Engineer: A phenylalanine in a loop, beside a helix bearing isoleucine and tyrosine, marks this site on a bacterial 4Fe-4S domain-containing protein.

The target is: MPSADLYPDKVDFLKYLDQSNCSQCGVFSCEKFIEMMKNGTKTPQECRFLDKKMAYAFELVLEIGKEWPEVPLLTHPRPGSVGLVELNRPGPNSLVLISGNNDYTEQVLMTVLGKTRSPFFVIFVNTDGNTVDMSLIYHTFTAERIYNALKETGIEEKVSRRELLIPGFAYSLKEDVEKLTGWTVRVGPVCVAELPLFLFEDWI

The starting 83-residue minibinder is: MLELIATIDGEEYEGTAEEFEDLPDFIDEIREAVENGDDLELRVIDDDTGEDIVEVLDDADEFWAFFRSNVIPKLYEKGVANQ

Analyst: Every structure and binding outcome here is computed, and none is measured. The binder's first helix lies against target L136, I137 and Y138, while its second reaches across to target Y7, F169 and Y171.

Engineer: What does R68->W do in the binder's second helix?

Analyst: The design is less likely to bind, by the model. Arginine forms a salt bridge with target D133 and a hydrogen bond to the L74 backbone. Tryptophan gives up both and rests against target T75, M134 and I137. Its rigid bulk may disturb its neighbours, since binder I72 and P73 also lose contacts.

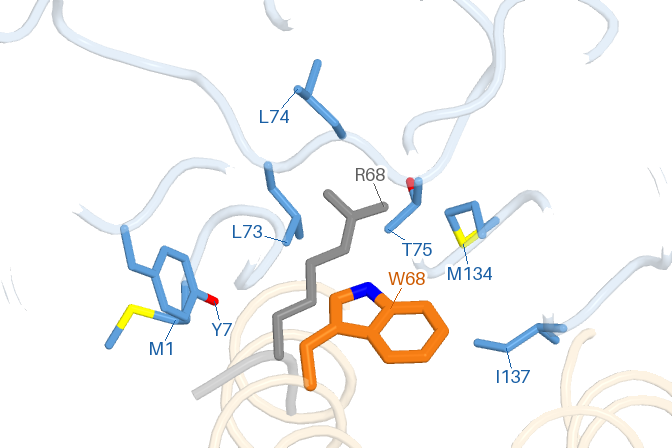
R68->W near target L74, T75, M134 and I137, with the old side chain gray, the new one orange and target residues blue. Dashes in these pictures mark polar contacts in a single prediction; the description keeps to bonds found in a majority of the models.

Engineer: And D61->N, in the same helix?

Analyst: The model rates it more likely to bind, and it becomes the incumbent. Aspartate grazes target L73, and asparagine only brushes L73 and L74. Removing a charge beside leucines may help, but the contacts don't explain the gain.

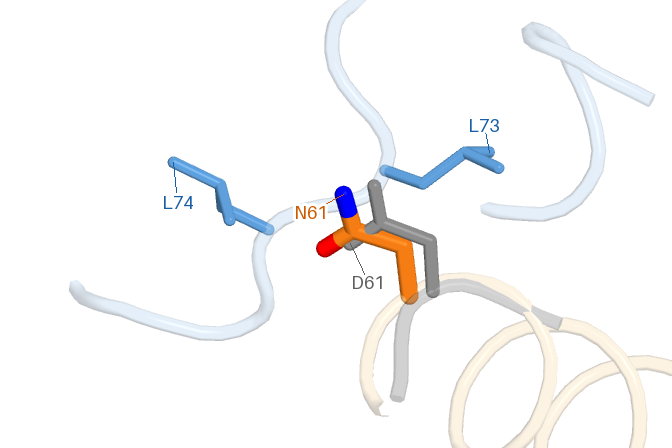
D61->N beside target L73 and L74.

Engineer: With N61 kept, how does R68->N fare?

Analyst: Binding is predicted to be far less likely. In this incumbent, arginine bonds to target T131 and pairs with D133. Asparagine instead touches target A4 and hydrogen-bonds to D5, probably lacking the reach to fill arginine's place.

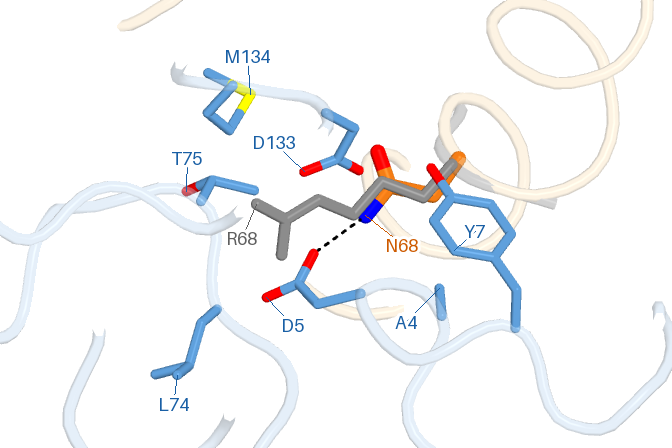
R68->N among target A4, D5 and D133.

Engineer: What about E35->N, in the first helix?

Analyst: The predicted chance of binding hardly moves, so the incumbent stays. Glutamate only skims target H76 and asparagine finds no lasting partner, so there seems little to lose.

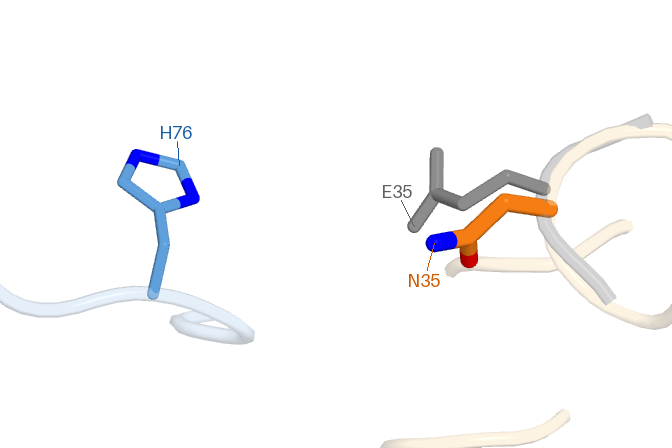
E35->N near target H76.

Engineer: Back in the second helix, what comes of I72->K?

Analyst: By the model, this design is far less likely to bind. Isoleucine sits against target D133, I137 and F169. Lysine cannot be placed reliably, so its contacts are unknown, but a charge beside the two hydrophobic residues is plausibly costly.

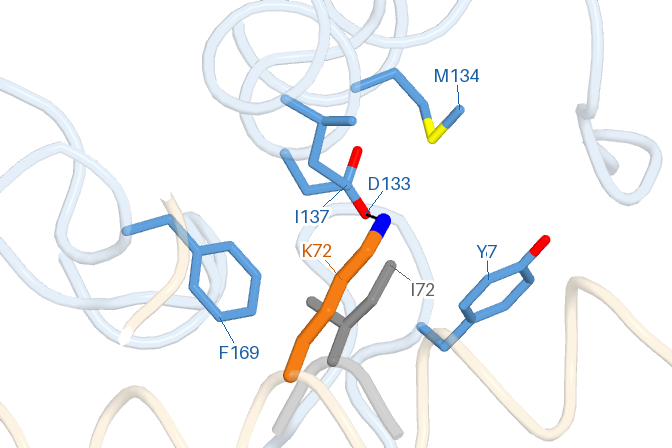
I72->K with target D133, I137 and F169.

Engineer: And P73->F next door?

Analyst: That design is more likely to bind, by the model, and is the new incumbent. Phenylalanine keeps proline's contacts with target Y7 and K10 and extends to F169 and V190, while binder R31 settles against target T75. The ring probably covers more hydrophobic surface, and replacing proline may also steady the helix.

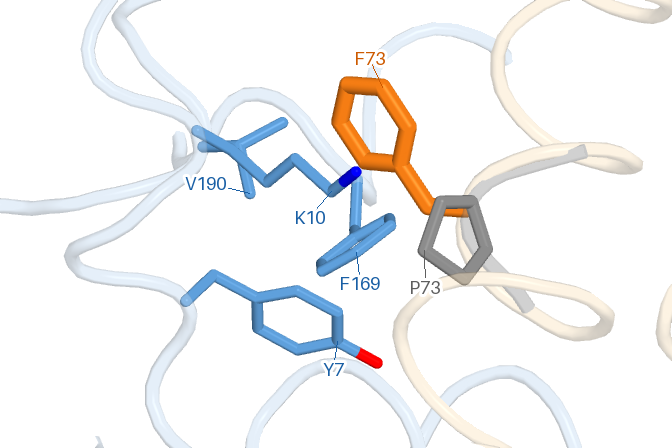
P73->F among target Y7, K10, F169 and V190.

Engineer: Carrying N61 and F73, what does V80->I do?

Analyst: It leaves the prediction about level, so valine stays. Both side chains, late in the second helix, lean on target Y171. Binder N61 and R68 pick up contacts elsewhere, with no evident benefit.

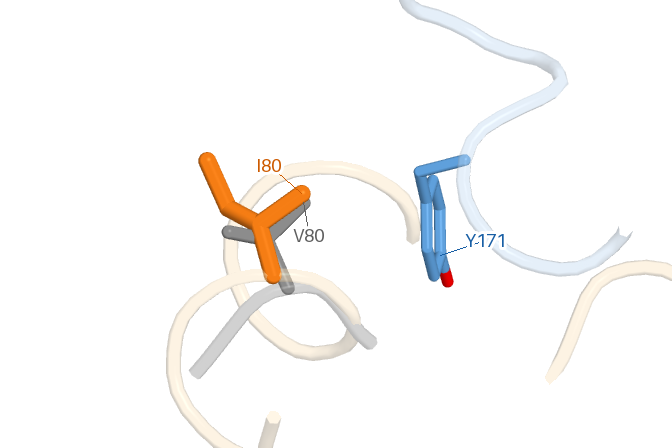
V80->I beside target Y171.

Engineer: How about Y76->Q, a turn earlier?

Analyst: The model makes binding less likely. Tyrosine lies across target G168, F169, Y171 and V190. Glutamine retains F169 and Y171 and bonds to the G168 backbone, but misses V190, and binder F73 slips off target F169. The hydrogen bond apparently cannot replace a broad ring.

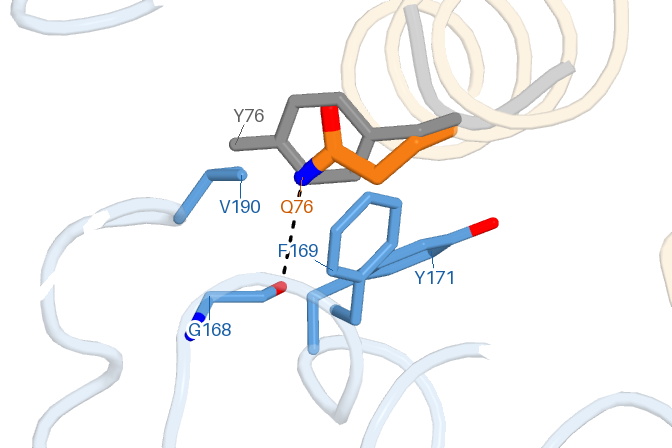
Y76->Q against target G168, F169, Y171 and V190.

Engineer: What happens with R68->M?

Analyst: It is about as likely to bind, by the model, and arginine is retained. Here arginine forms salt bridges with target D5 and D133, bonds to the L74 backbone and lies along D5 and Y7. Methionine simply rests on target A4, D5 and Y7. Set beside tryptophan and asparagine, this suggests that length and flexibility matter more than charge, although those designs have different backgrounds.

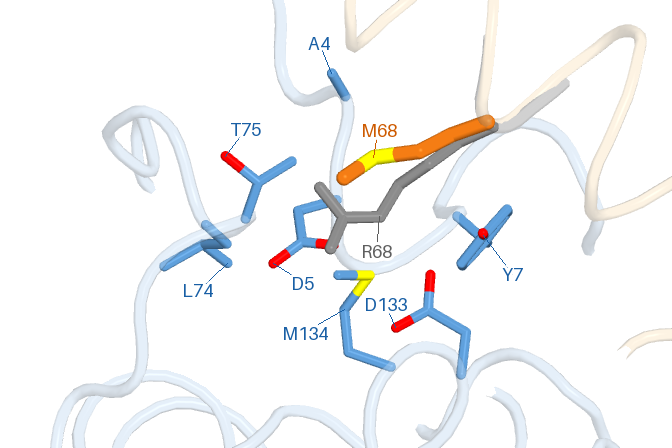
R68->M among target A4, D5, Y7, L74 and D133.

Engineer: And L23->W, in the first helix?

Analyst: Binding becomes far less likely in the model. Leucine touches target I137, whereas tryptophan holds no stable contact. Binder I72 also loses target I137, and binder F73 loses target F169. Despite new contacts elsewhere, the large ring seems to unsettle the hydrophobic centre.

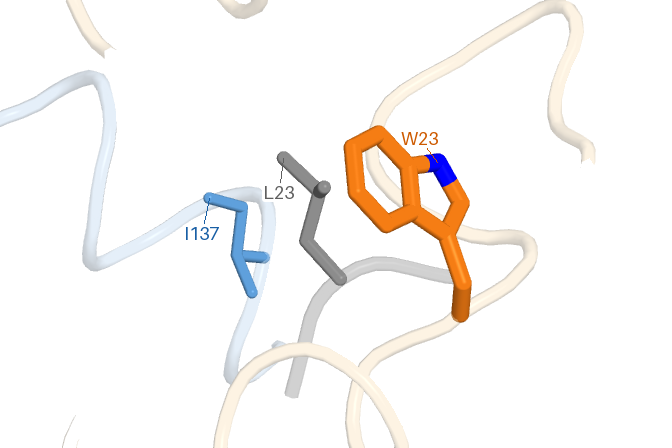
L23->W near target I137.

Engineer: What of F20->L, a turn before it?

Analyst: The model sees little difference, and the incumbent stands. Leucine drops phenylalanine's contact with target L136 but keeps I137 and F169. Binder E35 and F73 shed contacts too, yet a smaller hydrophobic residue appears sufficient.

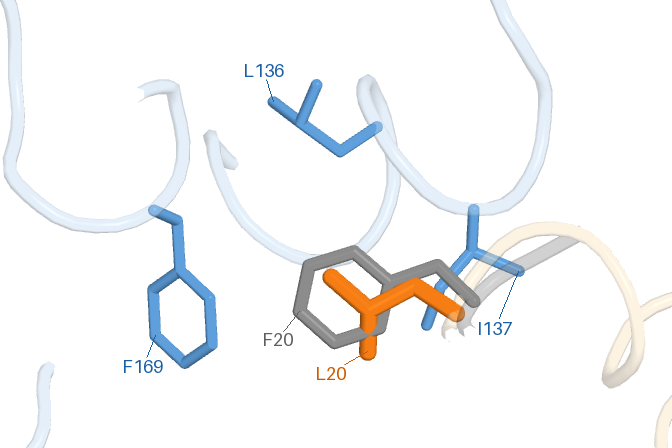
F20->L with target L136, I137 and F169.

Engineer: How does I72->M compare?

Analyst: It is predicted to be far less likely to bind. Isoleucine spans target I137 and F169, while methionine meets I137 and D133 and leaves F169. Binder F20 and F73 lose hydrophobic contacts as well. Being nonpolar seems insufficient here, and isoleucine's compact, branched shape may matter.

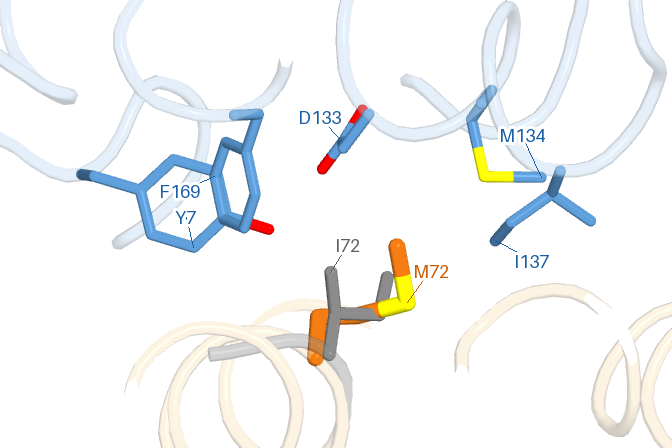
I72->M among target D133, I137 and F169.

Engineer: And L23->P?

Analyst: The model judges this design far less likely to bind. Proline still meets target I137, as leucine does, but binder P24 comes away from target I137 and Y138, and binder D28 no longer rests against that tyrosine. Proline lacks a backbone amide hydrogen and probably distorts this stretch of helix.

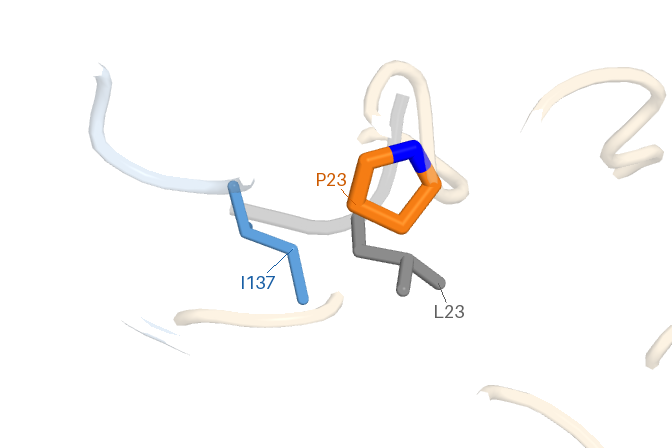
L23->P beside target I137.

Engineer: What does I72->R give?

Analyst: A design far less likely to bind, by the model. Arginine keeps target I137, gains salt bridges to D5 and D133 and bonds to Y7, but abandons F169. Binder R31 and R68 also lose their hydrogen bonds to target T75 and L74, respectively. The new polar links apparently cannot make up for isoleucine's fit.

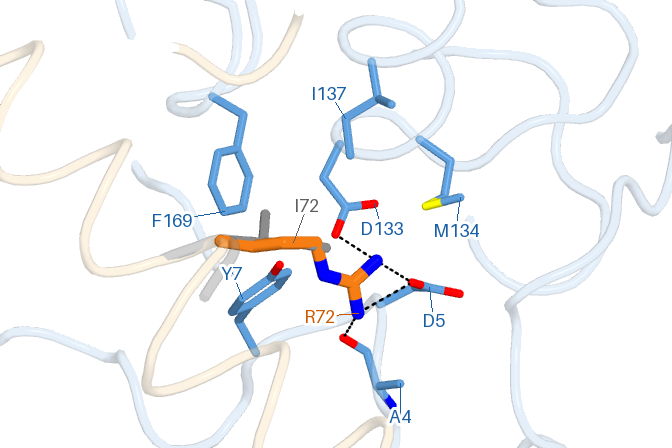
I72->R among target D5, Y7, D133, I137 and F169.

Engineer: How about L23->M?

Analyst: Predicted binding is essentially unchanged, so leucine remains. Methionine makes the same contact with target I137. Unlike tryptophan or proline, it presumably suits both the space and the helix.

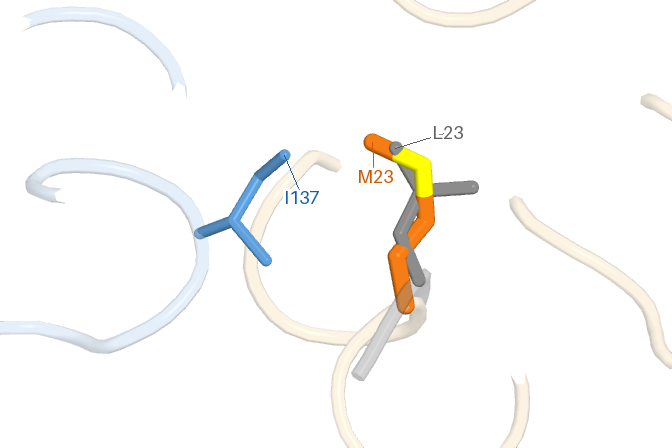
L23->M next to target I137.

Engineer: And Y76->I?

Analyst: That makes binding far less likely, according to the model. Isoleucine keeps target F169 and Y171 but loses tyrosine's reach to G168 and V190. Binder F20 also parts from target F169, and binder E35 from target H76. As with glutamine, the loss of the broad ring is the likely cause.

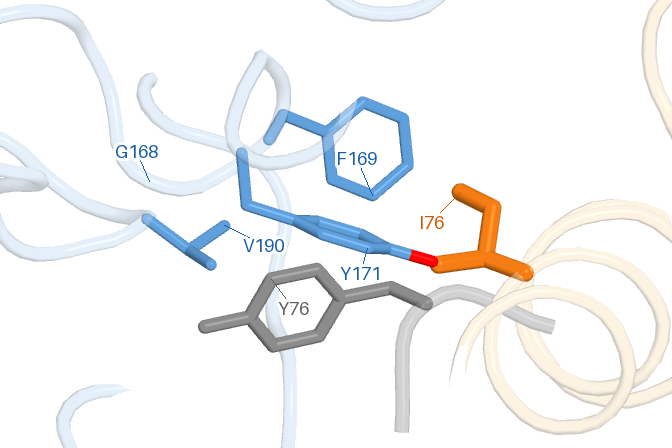
Y76->I with target G168, F169, Y171 and V190.

Engineer: Which design is best overall?

Analyst: The one carrying D61->N and P73->F. By the model it is far more likely to bind than the start, and its interface is predicted with confidence.

Its sequence is: MLELIATIDGEEYEGTAEEFEDLPDFIDEIREAVENGDDLELRVIDDDTGEDIVEVLDDANEFWAFFRSNVIFKLYEKGVANQ

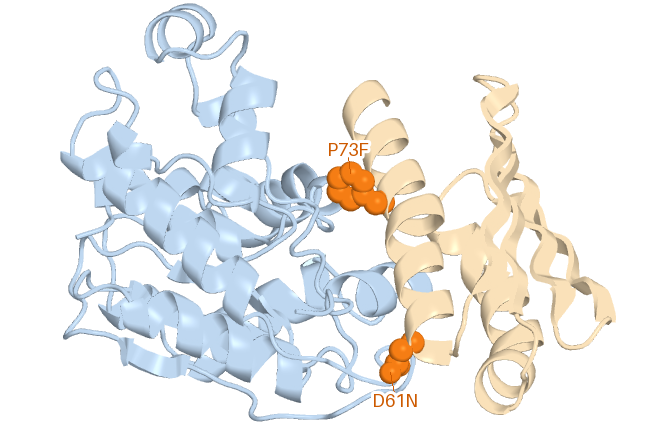
The final complex, with the target pale blue, the binder pale orange and the side chains from D61->N and P73->F as orange spheres.

Engineer: So what does this target want from a binder?

Analyst: The predictions favor closely fitted hydrophobic cover over target I137, F169, Y171 and V190. On the binder's second helix, that means isoleucine at 72, phenylalanine at 73 and tyrosine at 76. On its first, leucine or methionine serves at 23, and phenylalanine or leucine at 20. Around that centre, they favor a long, flexible side chain at binder position 68 and asparagine over aspartate at 61, while 35 and 80 tolerate the modest changes tried.

They weigh against tryptophan at 23 or 68, proline at 23 or 73, a short polar residue at 68, and losing the ring at 76. At 72 they disfavor longer side chains, even one that adds salt bridges.